# Substitutions in a nanobody designed against a Pseudomonadaceae DUF4279 domain-containing protein

The target is a DUF4279 domain-containing protein from Pseudomonadaceae.

Target sequence: MSNSKSIRLSLRLWGEEINHELITNTLGLKPSLSYERGYVKTLSSGKTTIPKDLGIWVYEKNVESTLEHELDSLLSSLADKQLKNIESVQIAILDIYLGLSDEDSSLTDSYECRIDNASLLRLGNLGIDVRITVS

Starting nanobody (VHH), numbered sequentially rather than by an antibody scheme: DVQLQESGGGSVQAGGSLTLSCTASGLFFRPYLMGWYRQAPGKERELIATITSGGRTTYKDSVQGRFIITRDNTGDNTKSTVTLQMNRLKPEDTAVYYCNTVDAYDGRRTWGQGTRVTVSS

Predicted complex (target, then binder):
């Protein structure tokens, strides 16, 4: 049986004039992906994507312990002063990806994700929305 | 596709008030961020106010305390309405006001057609 259950955290910061160096230095987190407004990707077909209206800064991490522990660690590093002092950030979202394989799409597997009230309060104070994606 | 419909523009004397409204429709999911921008003749479009689906607001310093953005997410989840209450209007507030929404899934922005606000002295 292949291992298919996974949880990935993705902190996504969007803005028209996103300053990825300032964000990186302020948060002390190396981004997994960043680009500025106008970014275009060339597809394998040779066609290009529509230019992005916003830039993005993304920090991603696989959850290797519990979600609660990883959230506590991440949110503690995001002091209110640091994040709210970055004026170019217009949208802040924490994505929680719950990955399932085709074999695990069966109804025999389950797992629990929990976000404690301290983390919810920190997310609210930081202005970070949570988005959960199950695949 | 998302469609935006603005209303509420018009002419008012300095010191007056106007309320702008914007309804986003054609949604599978309520937009994460909605906001108002304005563009005065000969100037660049500028951000005035934003509001998230959770109600968190931001304002440009020049309108702080005079403008109030609110959002109604309590109705049909296929549409969302944002309102800009503009108080103590000044001639400098004369502009075309644009509603905007951002889809944080792919970073695409949708603009309304704009509603004109004229403030006479």
């Amino acid at each position: 049986m292949s291992n298919s259950k996974s949880i990935r955290l993705s902190l996504r910061l969007w803005g028209e004039e996103i300053n990825h160096e300032l964000i990186t230095n302020t948060l002390g987190l190396k981004p997994s992906l960043s680009y500025e407004r106008g970014y275009v990707k060339t597809l394998s077909s040779g066609k290009t994507t529509i230019p992005k209206d916003l830039g993005i800064w993304v920090y991603e991490k696989n959850v290797e312990s519990t979600l609660e522990h990883e959230l506590d660690s991440l949110l503690s590093s995001l002091a209110d002063k640091q994040l709210k002092n970055i004026e170019s950030v217009q949208i802040a979202i924490l994505d929680i990806y719950l990955g399932l394989s085709d074999e695990d799409s069966s109804l025999t597997d389950s797992y629990e994700c929990r976000i404690d009230n301290a983390s919810l309060l920190r997310l609210g104070n930081l202005g970070i929305d949570v988005r959960i994606t199950v695949s | 596709d998302v469609q935006l419909q603005e209303s509420g523009g018009g002419s008012v004397q300095a010191g007056g008030s106007l309320t702008l409204s914007c309804t986003a429709s054609g949604l599978f999911f309520r937009p994460y961020l909605m906001g108002w921008y304005r563009q005065a003749p000969g100037k660049e479009r500028e951000l005035i106010a934003t509001i998230t689906s959770g109600g968190r607001t931001t304002y440009k310093d020049s309108v702080q305390g005079r403008f109030i953005i609110t959002r109604d997410n309590t109705g049909d989840n296929t549409k969302s309405t944002v309102t800009l209450q503009m108080n103590r209007l000044k001639p400098e507030d004369t502009a075309v006001y644009y509603c905007n929404t951002v889809d944080a899934y792919d970073g695409r922005r949708t603009w309304g057609q704009g509603t004109r606000v004229t403030v006479s002295s």

All structures and changes in binding described here are computational predictions, not measurements.

## 1. Thr58→Ile/Ala104→Gly

For the Thr58→Ile/Ala104→Gly mutant, we expect stronger binding than for the starting design, which has no reliably modelled pose. Ile58 in CDR2 packs against target Gln90, and the backbone of Gly104 in CDR3 hydrogen-bonds to target Arg131. Added nonpolar surface and a more flexible loop could each help, but their effects cannot be separated. This mutant becomes the current lead.

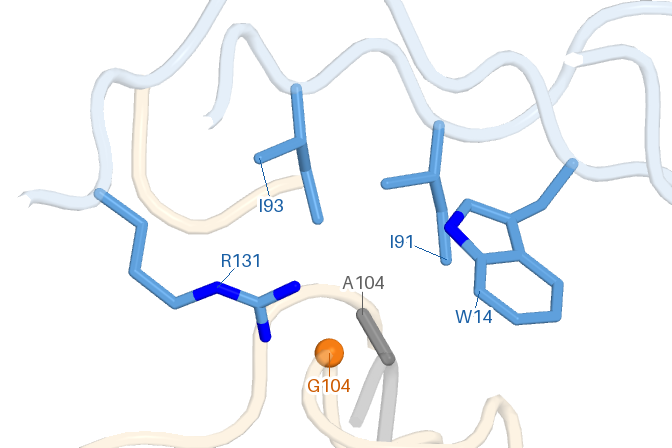
Ala104→Gly near target Trp14, Ile91, Ile93 and Arg131, with the old side chain in gray, the new one in orange and target residues in blue. Only one of the repeated predictions is pictured each time, with dashes for its possible hydrogen bonds; the text counts only contacts that most of the models share.

## 2. Gly107→Arg/Arg109→Asn

Binding of the CDR3 mutant Gly107→Arg/Arg109→Asn is predicted to be weaker than that of the current lead, and its pose is uncertain. In the lead, Gly107 only grazes target Trp14, Asp53 and Leu54. Binder Arg109 packs against target Glu16 and Asp53, forming a salt bridge to the former and a backbone hydrogen bond to the latter. Losing the salt bridge or placing a charge beside hydrophobic residues could be responsible. Neither substitution is kept.

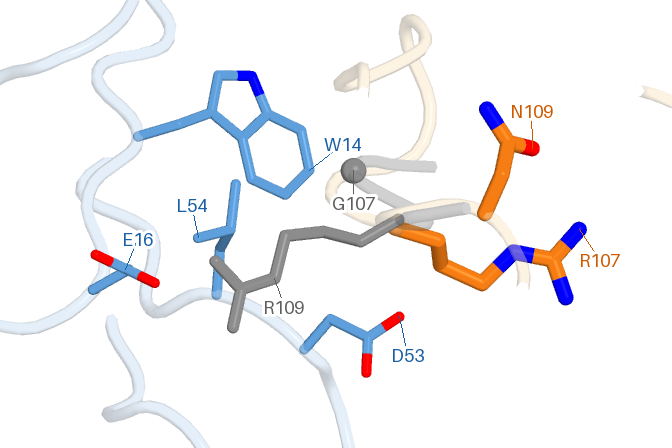
Gly107→Arg/Arg109→Asn laid onto the earlier design's pose, with target Trp14, Glu16, Asp53 and Leu54.

## 3. Ser53→His

The Ser53→His mutant shows better predicted binding and becomes the current lead. Either residue at this CDR2 position hydrogen-bonds to target Asp129, so that contact alone does not explain the gain. The larger histidine may reseat the binder: its Tyr32 now also bonds to Asp129, while its Leu33 and Leu47 pack against target Leu54 and Glu16, respectively. Packing is lost between binder Val102 and target Ile91, and between binder Arg109 and target Glu16.

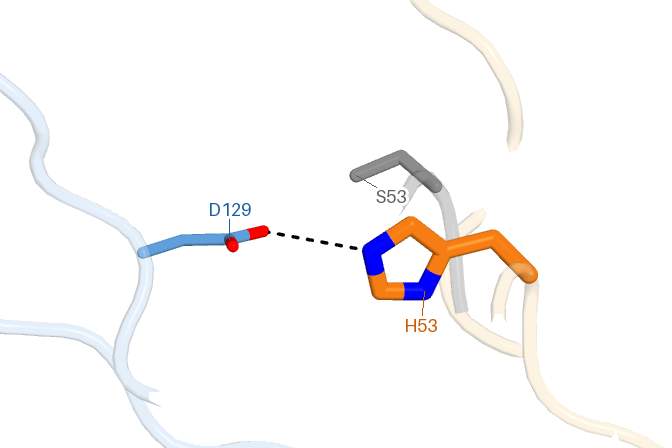
Ser53→His beside target Asp129.

## 4. Gly107→Ile

With Gly107→Ile, modelled target engagement improves relative to the current lead. Where glycine offered no side chain, isoleucine packs against target Trp14 and Leu54, probably burying hydrophobic surface. Binder Tyr105 also gains packing against target Arg131. These gains apparently outweigh the loss of hydrogen bonds from binder Tyr32, Gly104 and Arg108 to target Asp129, Arg131 and the Pro51 backbone, respectively. The substitution is carried forward.

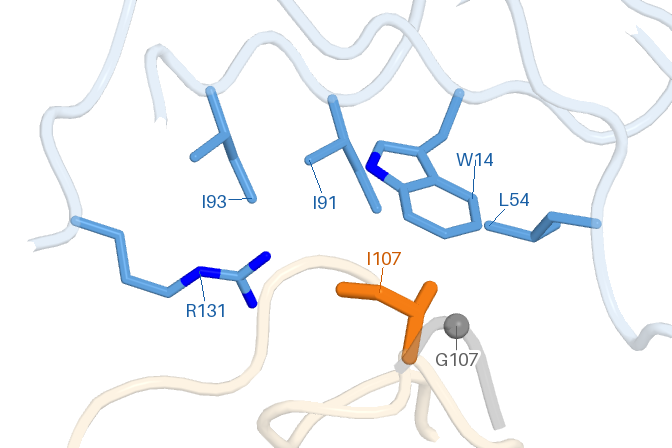
Gly107→Ile among target Trp14, Leu54, Ile91, Ile93 and Arg131.

## 5. Leu33→Tyr

The complex bearing Leu33→Tyr is predicted to be looser than that of the current lead. Leu33 in CDR1 packs against target Leu54, Gln90 and Ile91. Tyrosine gives up Leu54 but packs against and hydrogen-bonds to target Glu16, while binder Arg56 gains packing against target Glu87. The rigid ring may fit less well than leucine despite these new contacts, and Leu33 is retained.

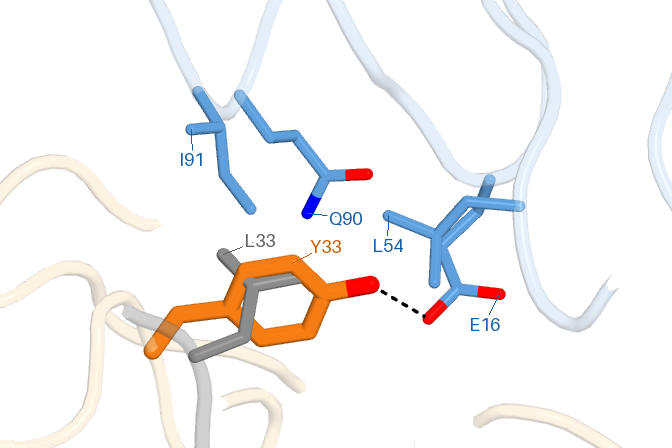
Leu33→Tyr with target Glu16, Leu54, Gln90 and Ile91.

## 6. Tyr105→Glu

Tyr105→Glu appears detrimental to predicted binding and is not adopted. This CDR3 position keeps its backbone hydrogen bond to target Arg131 but no longer packs against it, and no salt bridge forms. Arginine may be better served here by an aromatic face than by an opposite charge. Binder His53 gains packing against target Asp129, but binder Leu33 and Leu47 lose theirs against target Leu54 and Glu16, and binder Thr50 loses its hydrogen bond to target Gln90.

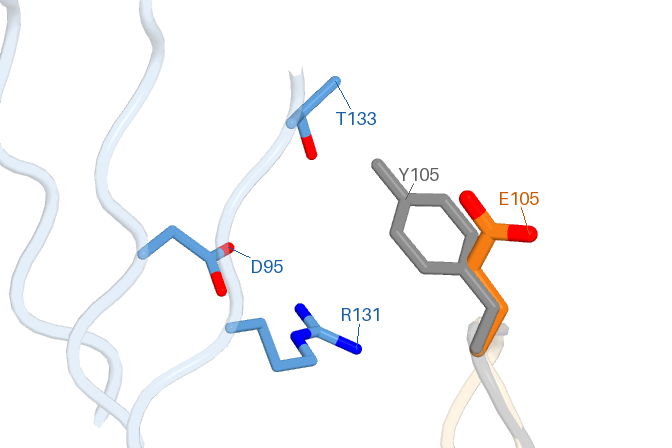
Tyr105→Glu near target Asp95, Arg131 and Thr133.

## 7. Thr52→Leu

For Thr52→Leu, we expect weaker binding than for the current lead. Both side chains pack against target Gln90 from CDR2, but with leucine the Leu33–Leu54, Leu47–Glu16 and Thr50–Gln90 contacts (binder residue first) disappear. The longer side chain may push neighbouring parts of the binder away from the target. Thr52 stays.

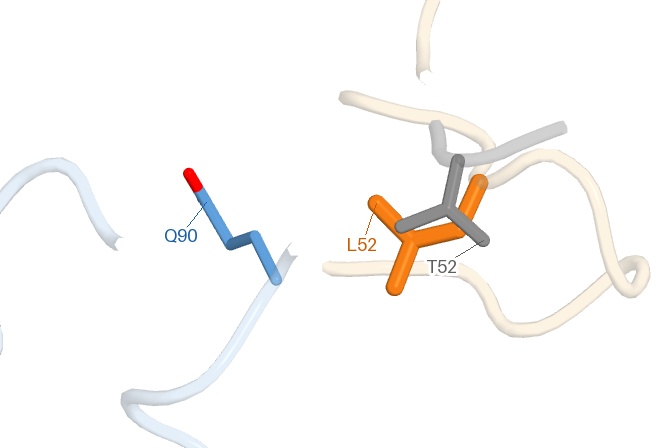
Thr52→Leu beside target Gln90.

## 8. Thr50→Ser

Predicted binding of the Thr50→Ser mutant is on par with that of the current lead, which is retained. Serine preserves the hydrogen bond from this CDR2 position to target Gln90 but loses the packing against target Glu16. The threonine methyl group therefore seems to contribute little.

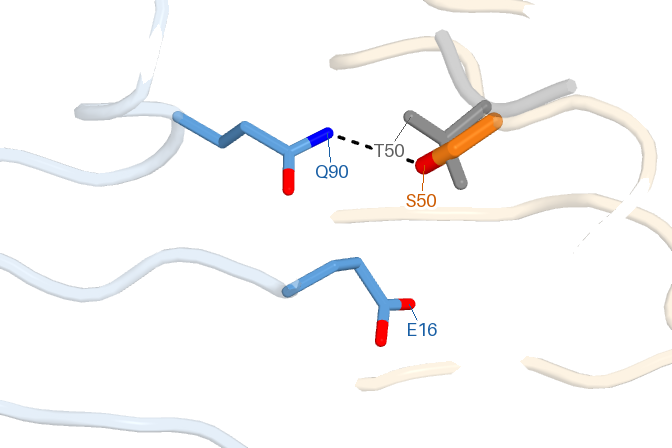
Thr50→Ser with target Glu16 and Gln90.

## 9. Ile58→Phe

The Ile58→Phe mutant shows essentially unchanged predicted binding. Phenylalanine still packs against target Gln90 and also reaches target Glu87, while binder Thr50 loses its hydrogen bond to Gln90. The gain and loss may offset each other. The position evidently has room for a ring, but the lead keeps Ile58.

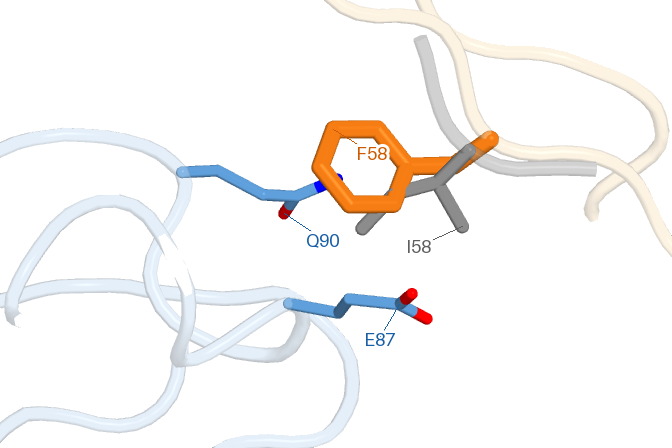
Ile58→Phe with target Glu87 and Gln90.

## 10. Ile107→Trp

With Ile107→Trp, modelled target engagement falls far below that of the current lead. Tryptophan still contacts target Trp14 but trades Leu54 for target Ile91 and Ile93. Binder Tyr32 regains its hydrogen bond to target Asp129, but binder Leu33, Leu47 and Thr52 stop packing against target Leu54, Glu16 and Gln90, respectively. The indole is probably too bulky to fit without displacing the binder, and it is not kept.

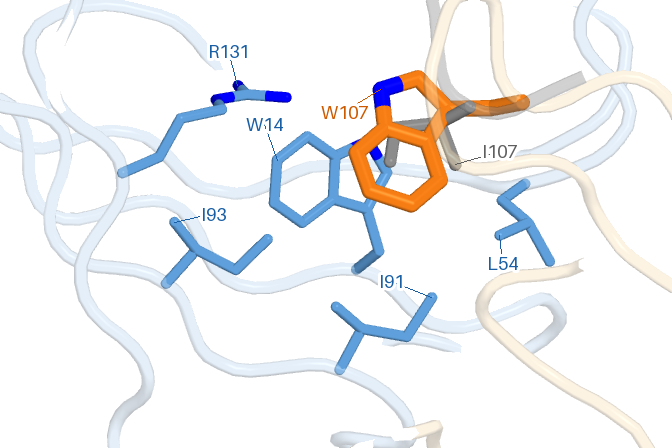
Ile107→Trp among target Trp14, Leu54, Ile91, Ile93 and Arg131.

## 11. Leu33→Phe

The Leu33→Phe complex is predicted to be looser than that of the current lead, which stands. Phenylalanine packs against target Leu54, Gln90 and Ile91, as leucine does. However, binder Val102 loses contact with Leu54, and binder Arg109 loses its hydrogen bonding to target Asp53. Together with the tyrosine result, this suggests that aromatic bulk is poorly accommodated here, with or without a hydroxyl.

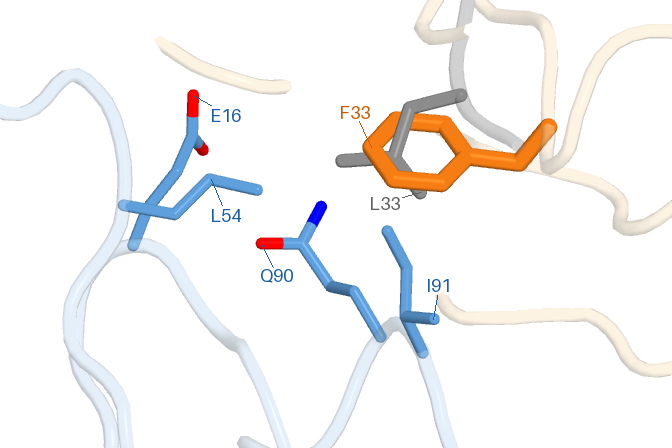
Leu33→Phe with target Glu16, Leu54, Gln90 and Ile91.

## 12. Thr57→Ala

Thr57→Ala appears inconsequential for predicted binding and is not carried forward. Neither residue at this CDR2 position makes a persistent contact with the target. The neighbouring binder Arg56 loses its hydrogen bond to the backbone of target Lys84, suggesting that this bond is dispensable.

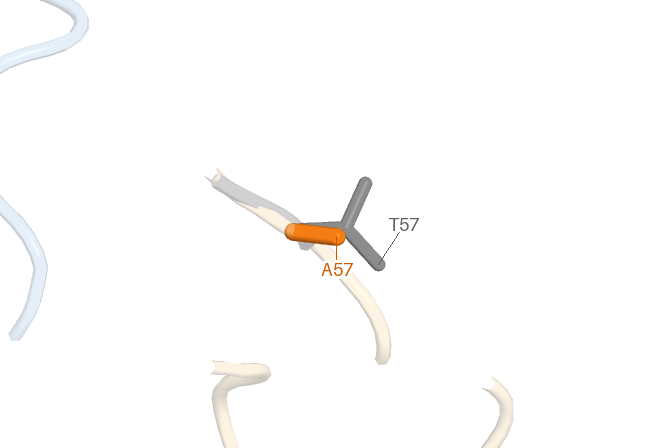
Thr57→Ala, with no target residue close enough to be drawn.

## 13. Ile107→Met

For Ile107→Met, we expect binding comparable to that of the current lead. Methionine maintains the packing against target Trp14 and Leu54 and extends to target Ile91, without a net benefit. A flexible hydrophobic side chain of similar size seems to serve equally well, and Ile107 remains.

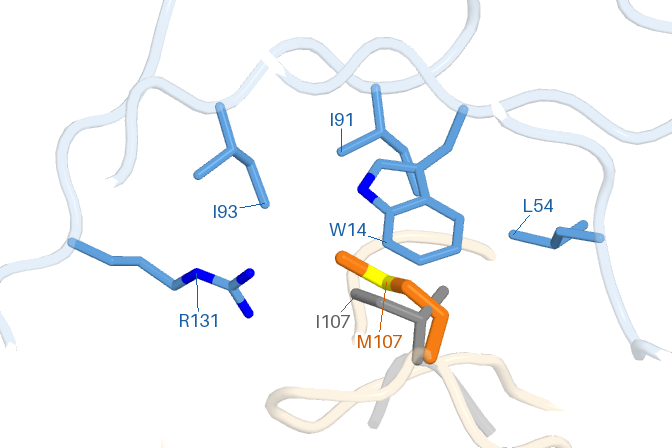
Ile107→Met among target Trp14, Leu54, Ile91, Ile93 and Arg131.

## 14. Arg56→Val/Arg109→Tyr

Binding of the Arg56→Val/Arg109→Tyr mutant is predicted to be far weaker than that of the current lead, and no dependable pose emerges. In the lead, Arg56 in CDR2 hydrogen-bonds to the backbone of target Lys84 and Val89. Binder Arg109 forms a salt bridge with target Glu16 and packs against and hydrogen-bonds to target Asp53, although it lies near the like charge of target Arg37. Valine cannot supply the side-chain hydrogen bonds, nor tyrosine the salt bridge, but which loss matters more is unresolved. Both arginines are retained.

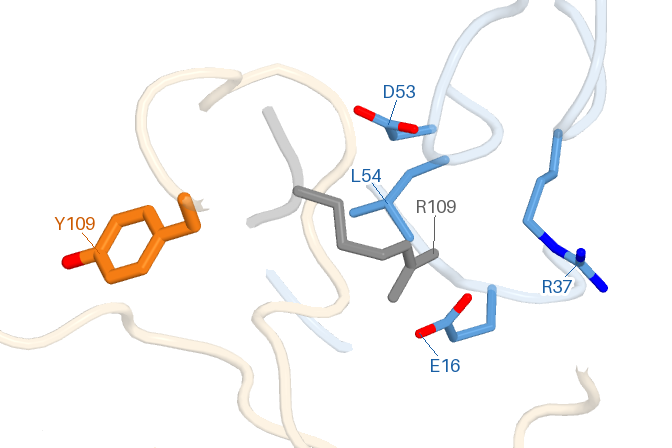
Arg109→Tyr laid onto the earlier design's pose, with target Glu16, Arg37, Asp53 and Leu54.

## 15. Tyr105→Ser/Ile107→Asn

The Tyr105→Ser/Ile107→Asn mutant shows poorer predicted binding and is set aside. Ser105 makes no lasting target contact, although the adjacent Gly104 takes over the backbone hydrogen bond to target Arg131. Asn107 still touches target Trp14 and hydrogen-bonds to target Tyr35, but leaves target Leu54. Binder Arg56 also loses its bond to the target Lys84 backbone. Reduced CDR3 packing plausibly explains the decline, which cannot be assigned to either substitution alone.

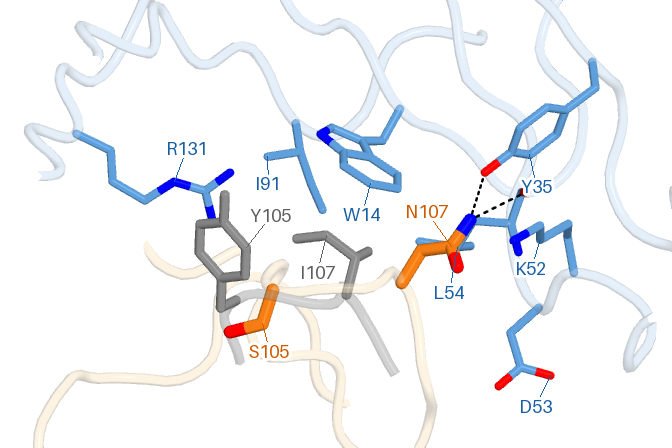
Tyr105→Ser/Ile107→Asn with target Trp14, Tyr35, Lys52, Asp53, Leu54, Ile91 and Arg131.

## 16. Ile107→Arg

With Ile107→Arg, predicted target engagement is greatly reduced relative to the current lead, and the binder cannot be placed with confidence. The substitution puts a charge where isoleucine packed against target Trp14 and Leu54, close to target Arg131. Burial of that charge, or repulsion, may be the cause, and could also have contributed in mutant 2. The lead is unchanged.

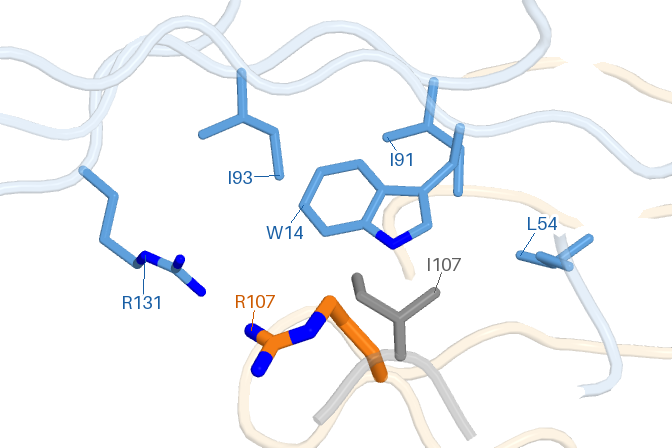
Ile107→Arg among target Trp14, Leu54, Ile91, Ile93 and Arg131.

## Final design and target preferences

The best design overall is mutant 4, which carries Ser53→His/Thr58→Ile/Ala104→Gly/Gly107→Ile. Its predicted binding is far better than that of the starting design, and its interface is modelled with moderate confidence.

Final sequence: DVQLQESGGGSVQAGGSLTLSCTASGLFFRPYLMGWYRQAPGKERELIATITHGGRTIYKDSVQGRFIITRDNTGDNTKSTVTLQMNRLKPEDTAVYYCNTVDGYDIRRTWGQGTRVTVSS

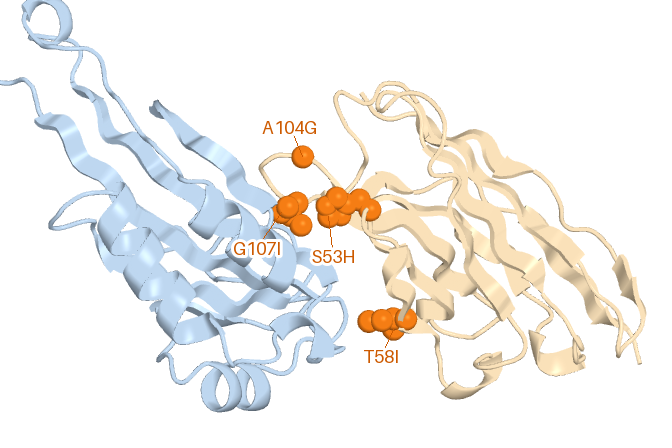
The whole final complex, with the target in pale blue, the binder in pale orange and side chains that differ from the start as orange spheres.

The predictions favor medium-sized nonpolar side chains against the hydrophobic surface formed by target Trp14, Leu54, Ile91 and Ile93. Binder position 107 suits isoleucine or methionine, and position 33 suits leucine, with binder Tyr32 and Val102 completing the packing. Around target Gln90, the favored binder residues are a small hydroxyl-bearing side chain at 50, threonine at 52, and isoleucine or phenylalanine at 58.

Among the polar contacts, the predictions favor binder His53 against target Asp129 and binder Tyr105 against target Arg131. Target Glu16 is met by framework Tyr37 and Leu47 of the binder and by its Arg109, which also engages target Asp53. Binder Arg109 and Arg56, which bonds to the target backbone, seem worth preserving, although neither was replaced alone.

The predictions disfavor aromatic rings at binder position 33, leucine at 52, glutamate at 105, and tryptophan or arginine at 107. A new hydrogen bond or a larger side chain tends not to help when it comes at the expense of existing packing, particularly against target Leu54.